A lone tryptophan, set in a loop among charged side chains, marked the site that an antibody Fv faced on the ArnR1-like winged helix-turn-helix domain-containing protein of Candidatus Marsarchaeota. All structures and binding effects described here were computed, and none was measured.

Target sequence: MYKITLKDMVKGRIKKSKRRDGVKIIRDILEIAWEGSRKTRIMFQANLNPRLLKKYLEFCLKHGLLEEVEGKYYTTEKGKKYIKLYSEIAELEERYSILSDSLVSLLSDTKHLTP

Starting antibody: VH: EVQLQQSGAELVKPGASVKLSCTASGFNFTYYYMHWVKQRPEQGLEWIGRIRPKTGNTKYDPKFQGKATITADTSSNTAYLQLSSLTSEDTAVYYCARDTTMDYWGQGTTLTVSS VL: DIVLTQSQKFMSTSVGDRVSVTCKASQNIKESIAWYQQKPGQSPKALIYSATSRDSGVPDRFTGSGSGTDFTLTISNVQSEDLAEYFCQQDYRGLLTFGGGTKLEIK

Modelled complex:
Amino acid sequence: MYKITLKDMVKGRIKKSKRRDGVKIIRDILEIAWEGSRKTRIMFQANLNPRLLKKYLEFCLKHGLLEEVEGKYYTTEKGKKYIKLYSEIAELEERYSILSDSLVSLLSDTKHLTP
Amino acid sequence: EVQLQQSGAELVKPGASVKLSCTASGFNFTYYYMHWVKQRPEQGLEWIGRIRPKTGNTKYDPKFQGKATITADTSSNTAYLQLSSLTSEDTAVYYCARDTTMDYWGQGTTLTVSS
Amino acid sequence: DIVLTQSQKFMSTSVGDRVSVTCKASQNIKESIAWYQQKPGQSPKALIYSATSRDSGVPDRFTGSGSGTDFTLTISNVQSEDLAEYFCQQDYRGLLTFGGGTKLEIK
Repeated sequence: MYKITLKDMVKGRIKKSKRRDGVKIIRDILEIAWEGSRKTRIMFQANLNPRLLKKYLEFCLKHGLLEEVEGKYYTTEKGKKYIKLYSEIAELEERYSILSDSLVSLLSDTKHLTP
Repeated sequence: EVQLQQSGAELVKPGASVKLSCTASGFNFTYYYMHWVKQRPEQGLEWIGRIRPKTGNTKYDPKFQGKATITADTSSNTAYLQLSSLTSEDTAVYYCARDTTMDYWGQGTTLTVSS
Repeated sequence: DIVLTQSQKFMSTSVGDRVSVTCKASQNIKESIAWYQQKPGQSPKALIYSATSRDSGVPDRFTGSGSGTDFTLTISNVQSEDLAEYFCQQDYRGLLTFGGGTKLEIK
């Protein structure tokens, strides 16, 4: 990467992490399982293949975000806190993005030059 | 800032139908469940149901099955509550609320069913 | 159906006091309880979720406690703006019900 634009500086050159995608997938699973859901419904509604479903369900069970009762998965109170925190983070990221875009626009309005 | 703006007061006759609206701003409408809640002075708060705007999936309290229809329009960030075959028992204030934790509420819409 | 009972419909207190609003569930709902405040003429406002967790911006003088069937919202150092009706709500296993409400009056 040999050039950094002013836009890149303002927004930060952020390499999007696969972990961010994983955090959202977990949030989606917890939302679907809030009312109780069988494994296959979670797979379908979260758009997961069987390998990914197994991975995320095991993670959620291990960390106490889900519980399994008679073949249904239910979001625990800890899982509800996860959803709440994710929502707050997502709102802050949206505000950050809006302000970043505004700063770029402000700088571009006066002297956005081509070489 | 999160806002839920509800439609204005309604005065309708028994037997009619009405469609109430709740327009969201300041957040990603498709990320959150939208709930509808009925309030009467002596009956308190009653949960009607909720919709997942991303998919249109709904769930209702059994008391409101056949009475209420919840829909959403993601292009206008608006959730709707339709009430059919109105009676005096439907006279109430109706609220929309965001998220599984109902963290933000609309201002309420007063519905009066009177002959 | 899971019934939530708020046995006191009205409570009266003074500024600076400590009051407790109670809510009893008809069955074990673990910690699946939330509390809402509704001031006169306003829509409900979220206070507590998961029995003890404060929502964003809620003063720490509001505390939730309890598990199983018996739950309490405690307001310490009551302020005049705490004049409101307080509701508990459960979402255990996906159906939502509300308690009947407790109106807090400030002398």

Antibody residues carry H: or L: for the heavy or light chain and are numbered sequentially along each, while target residues have no prefix. In the starting model, both chains touched the tryptophan, W34, and shared K84. The heavy chain also reached E31, E35 and E91, and the light chain E67, E77 and K80. Each variant was compared with the baseline, the best design up to that point.

The replacement L:S50->R changed a CDR-L2 serine that lay against E77 and hydrogen-bonded to it. Predicted affinity fell. The variant could not be placed reliably, so its contacts were unknown. Arginine complements glutamate in charge, but it may have been too long for a spot where serine already reached its partner.

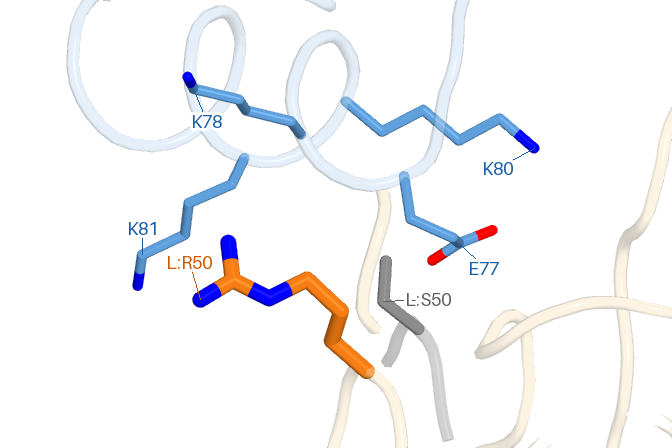
L:S50->R with target E77, K78, K80 and K81, showing the old side chain in gray, the new in orange and target residues in blue. In every panel, a dashed line is a polar contact in that particular model; a bond that most other predictions lack is treated as absent in the text.

Also in CDR-L2, L:D55->S replaced an aspartate that formed a salt bridge with K84. The prediction hardly moved, and the baseline stayed. Serine made no lasting contact, and L:Y49 no longer rested on K84. The bridge may have been dispensable because H:D103 also paired with that lysine.

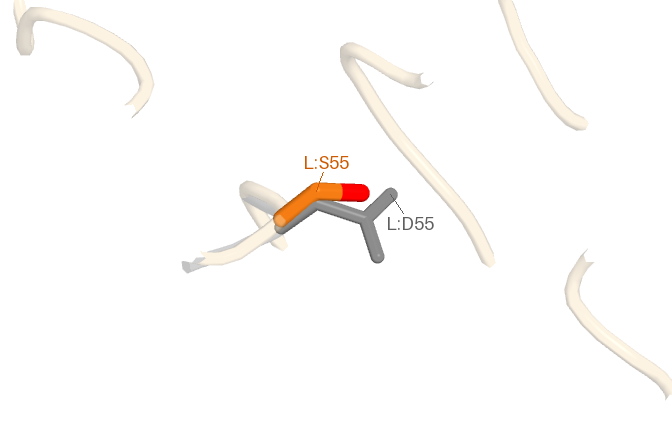
L:D55->S, with the old binder overlaid on the new pose and no target residue near enough to draw.

The framework tyrosine lying against K81 and K84 was changed by L:Y49->R. This variant came out level in the prediction and was not kept. Arginine brought positive charge near K84, which lost its bonds to H:T101 and L:D55. The contacts did not explain why this carried no clear cost.

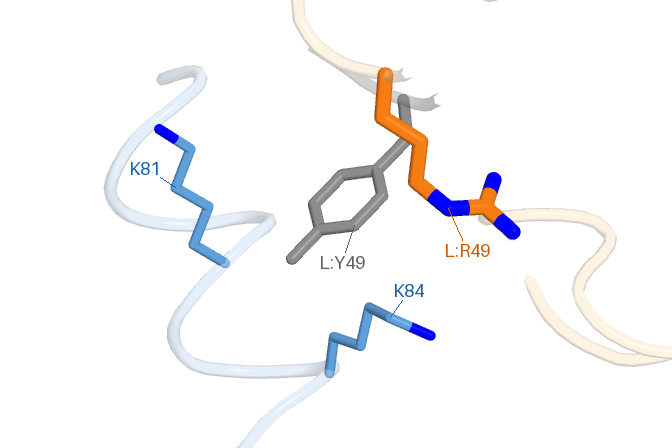
L:Y49->R beside target K81 and K84.

In CDR-H1, H:Y33->Q replaced a tyrosine that leaned on E31 and hydrogen-bonded to its backbone. Predicted affinity rose, and the variant became the baseline. Glutamine made its own hydrogen bond to E31, while H:R52 gained a bond to the E31 backbone and a salt bridge with E35. Removing the ring probably let that arginine settle against the acidic patch, a reminder to inspect a replacement's neighbors too.

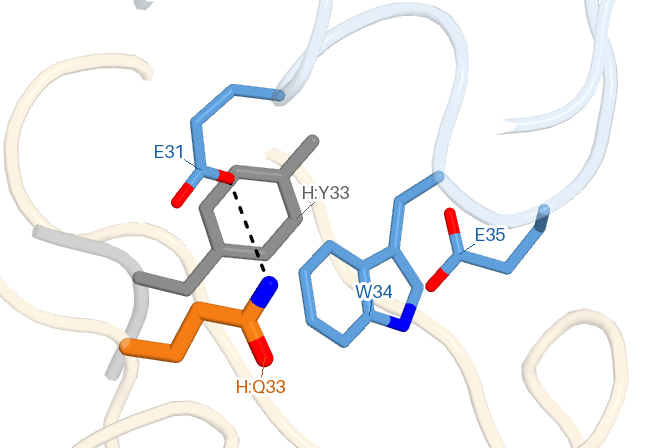
H:Y33->Q with target E31, W34 and E35.

H:K54->R exchanged a CDR-H2 lysine that sat near another positive charge, target K24. The result was a predicted loss. Arginine left that repulsion in place. H:Q33 and L:D91 gained contacts, but H:Y31 and H:Y32 lost interactions with E91, and H:D99 lost a salt bridge it had made with K84 in the baseline. Those losses may have outweighed the gains.

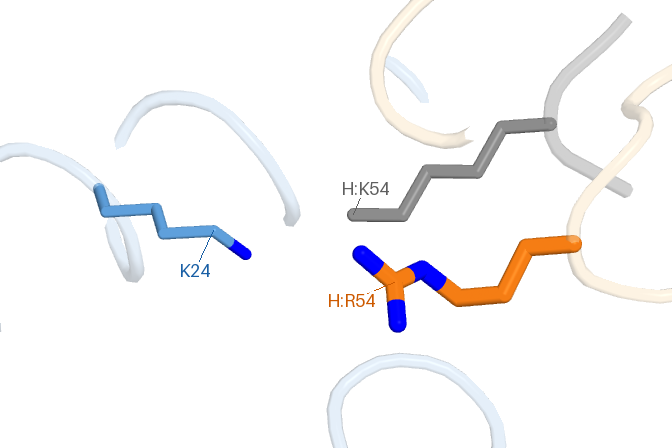
H:K54->R near target K24.

In CDR-H3, H:T101->V altered a threonine that hydrogen-bonded to K84. Predicted affinity was essentially unchanged, so threonine stayed. Valine, similar in shape but lacking the hydroxyl, held no stable contact, and K84 also parted from H:D99 and L:Y49. New packing of H:N28 against E91 and H:Q33 against W34 perhaps compensated.

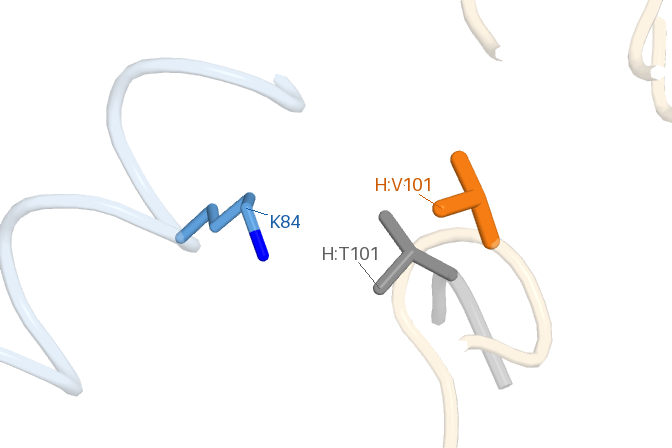
H:T101->V near target K84.

L:R93->W replaced a CDR-L3 arginine that formed a salt bridge with E67 and rested against Y74. It came out far behind in the prediction. Tryptophan still touched Y74, but the bridge was gone, as was a backbone hydrogen bond between L:D91 and K80. Aromatic surface apparently could not substitute for the charge pair.

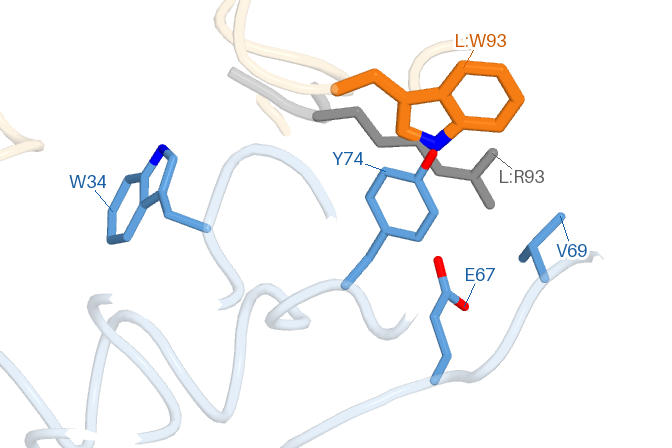
L:R93->W among target W34, E67, V69 and Y74.

The CDR-L1 serine changed by L:S32->D had a hydrogen bond to E77. This replacement was expected to hurt. Aspartate gained a salt bridge with K80 but also pressed its negative charge against E77. Trading a hydrogen-bond donor for a repelling charge probably cost more than the new bridge returned.

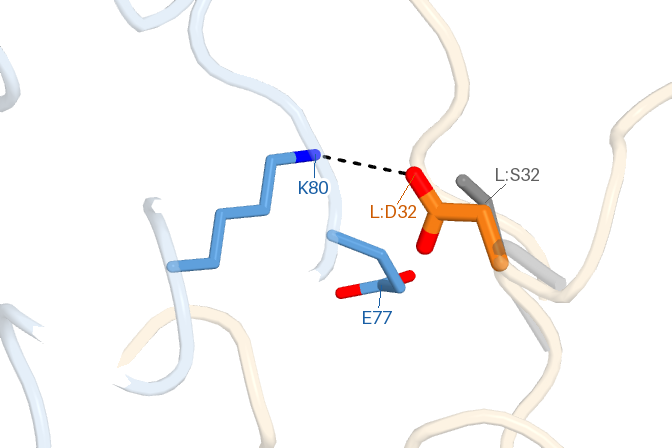
L:S32->D with target E77 and K80.

L:G94->L added a side chain to a CDR-L3 glycine that only grazed W34 and E35. Predicted affinity fell sharply. No dependable model of the complex emerged, leaving the cause uncertain. Leucine may have crowded the target, or the antibody loop may have needed a backbone shape that glycine adopts more easily.

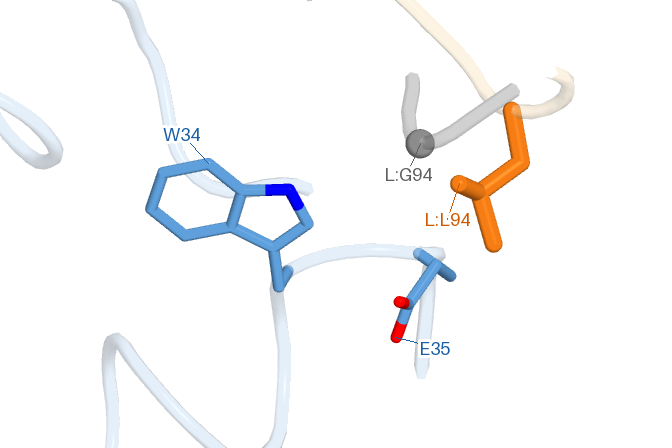
L:G94->L overlaid on the earlier design's pose, beside target W34 and E35.

With L:S32->H, the CDR-L1 serine bonded to E77 gave way to a polar ring. The variant came out behind in the prediction. Histidine still hydrogen-bonded to E77 and lay against both it and T76, but the backbone bond between L:D91 and K80 disappeared. The extra bulk seemingly disturbed the surrounding fit.

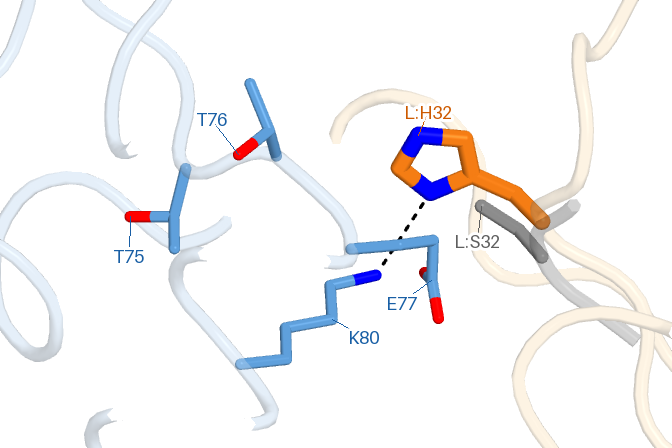
L:S32->H with target T75, T76, E77 and K80.

H:T100->G removed the side chain of a CDR-H3 threonine that sat against W34. This brought a predicted gain, and it joined H:Q33 in the baseline. Glycine merely brushed W34 and no new interaction appeared, so the contacts offered no explanation. Relief of crowding or of strain in the loop was one possibility.

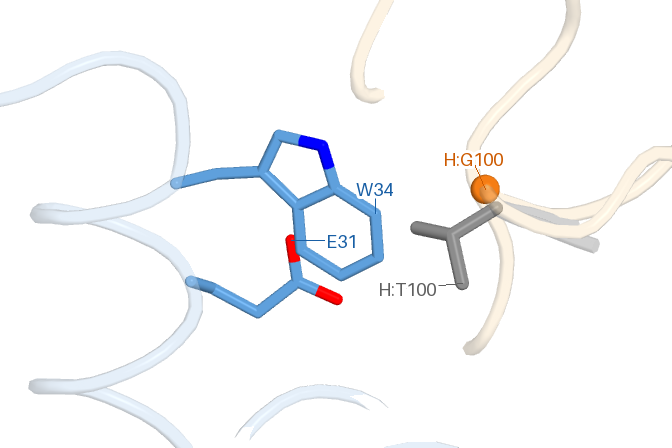
H:T100->G near target E31 and W34.

H:G26->D placed an acid at a CDR-H1 position that had no persistent contact with the target. Predicted affinity held steady, and glycine was retained. Aspartate found no partner either, probably lying too far away to matter.

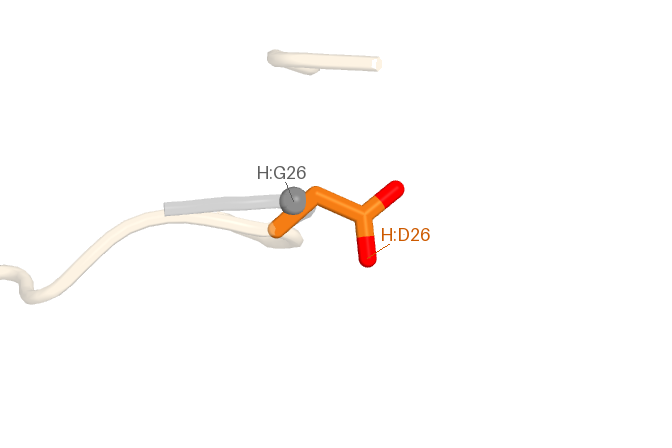
H:G26->D, with no target residue close enough to be shown.

Further along CDR-H1, H:Y31->T shortened a residue that packed against A90 and E91 and had a backbone hydrogen bond with R27. A predicted loss followed. Threonine kept that bond and leaned on R27, but the antibody shifted on the target. Despite new contacts elsewhere, H:N28 lost its bonds to E91 and E94, and H:Y32 left S87. A short side chain probably could not brace the loop against that helix.

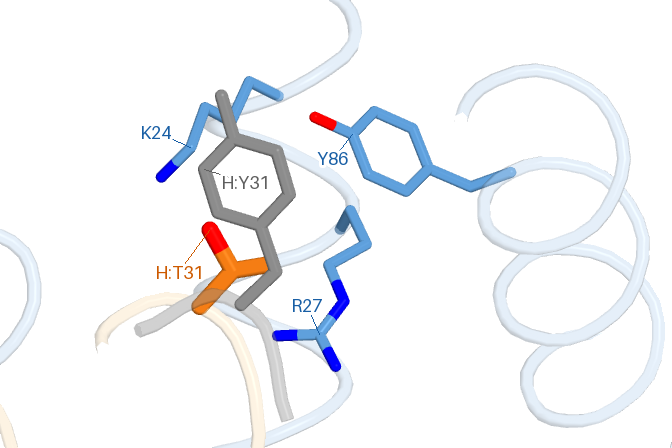
H:Y31->T with target K24, R27 and Y86, the old binder overlaid on the new pose.

L:S32->Y put a large ring in place of the serine that touched and hydrogen-bonded to E77. The predicted loss was large. Tyrosine lay against T76 and E77 without the hydrogen bond, and K84 lost its contacts with H:D99, H:T101 and L:Y49. Together with aspartate and histidine, this suggested that the position suited a small, neutral hydrogen-bond donor.

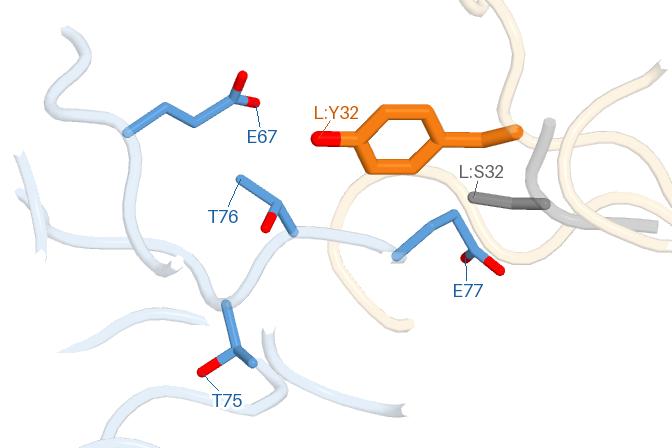
L:S32->Y beside target E67, T75, T76 and E77.

L:R93->I swapped the arginine contacting E67 and Y74 for a branched hydrophobic residue. Predicted affinity fell steeply. Isoleucine preserved the packing against Y74, and only the E67 salt bridge was lost. Two quite different side chains had now kept Y74 and fared poorly, pointing to the charge pair as the arginine's main contribution.

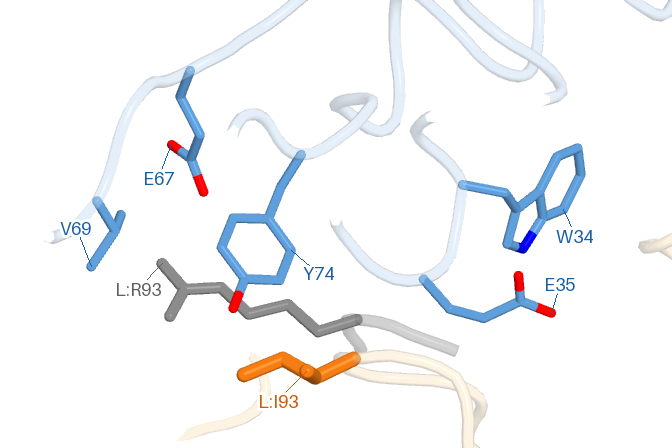
L:R93->I among target W34, E35, E67, V69 and Y74.

H:Y31->R replaced the tyrosine that rested on A90 and E91 and shared a backbone bond with R27. It came out ahead in the prediction and entered the baseline. Arginine kept the R27 bond, lay along S87 and A90, and formed salt bridges with E91 and E94. Its long stem probably stood in for the ring's packing, while its charged tip suited two glutamates a helical turn apart.

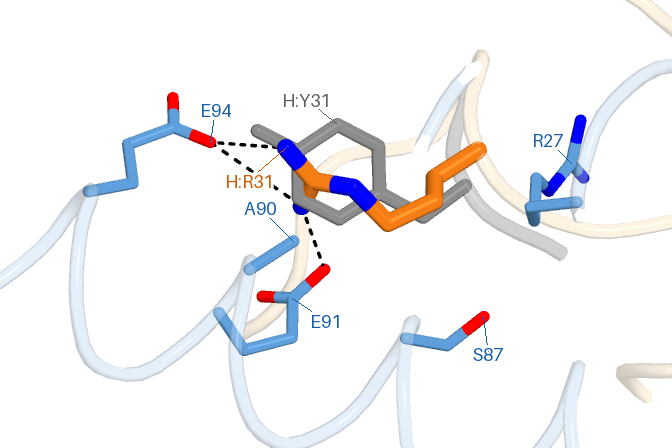
H:Y31->R with target R27, S87, A90, E91 and E94.

H:R31->N then exchanged that arginine, with its bridges to E91 and E94 and its packing along S87 and A90, for a short amide. Predicted affinity fell, so arginine stayed. Asparagine retained only the backbone bond with R27, while H:R52 and L:S32 lost some packing and H:K54 came near the like-charged R27. As with threonine, the side chain seemed too short to reach the glutamates, and it lacked a complementary charge.

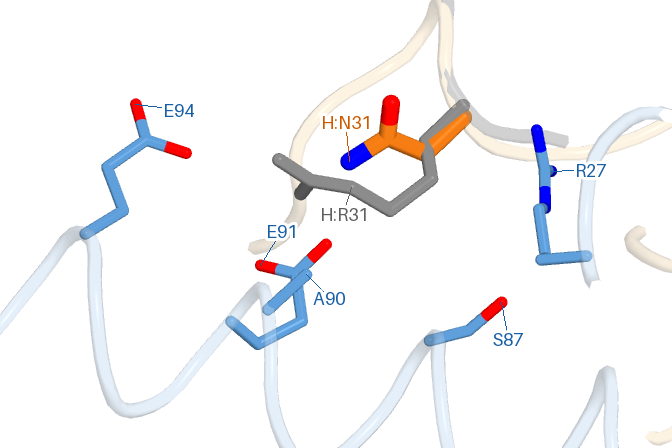
H:R31->N with target R27, S87, A90, E91 and E94.

The best design combined H:Y33->Q, H:T100->G and H:Y31->R. It came out far ahead of the start in the prediction, and its interface was modelled with confidence.

Final antibody: VH: EVQLQQSGAELVKPGASVKLSCTASGFNFTRYQMHWVKQRPEQGLEWIGRIRPKTGNTKYDPKFQGKATITADTSSNTAYLQLSSLTSEDTAVYYCARDGTMDYWGQGTTLTVSS VL: DIVLTQSQKFMSTSVGDRVSVTCKASQNIKESIAWYQQKPGQSPKALIYSATSRDSGVPDRFTGSGSGTDFTLTISNVQSEDLAEYFCQQDYRGLLTFGGGTKLEIK

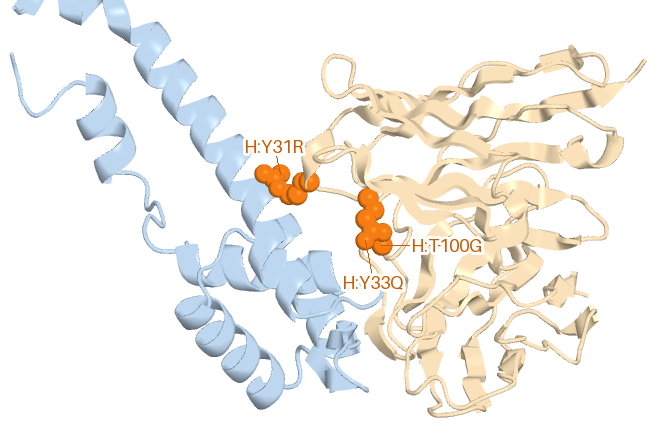
The whole final complex, with the target in pale blue, the binder in pale orange and side chains that differ from the start as orange spheres.

Against this target, the predictions favored long, positive side chains where they could reach glutamates: arginine at L:93 for E67, and at H:31 for E91 and E94. They preferred glutamine to tyrosine at H:33, beside the bridges from H:R52 to E31 and E35. Near E77 they favored the small hydroxyls of L:S32 and L:S50, and near W34 the glycines at H:100 and L:94. K84 was held by H:D99, H:T101, H:D103 and L:D55, a network that tolerated the loss of some contacts.

The changes expected to hurt were added bulk or negative charge beside E77, leucine at L:94, hydrophobic substitutes for L:R93, short side chains at H:31, and arginine for the lysine facing K24. Overall, the predictions favored matching the target's charge where there was room, and keeping side chains small where the fit appeared close.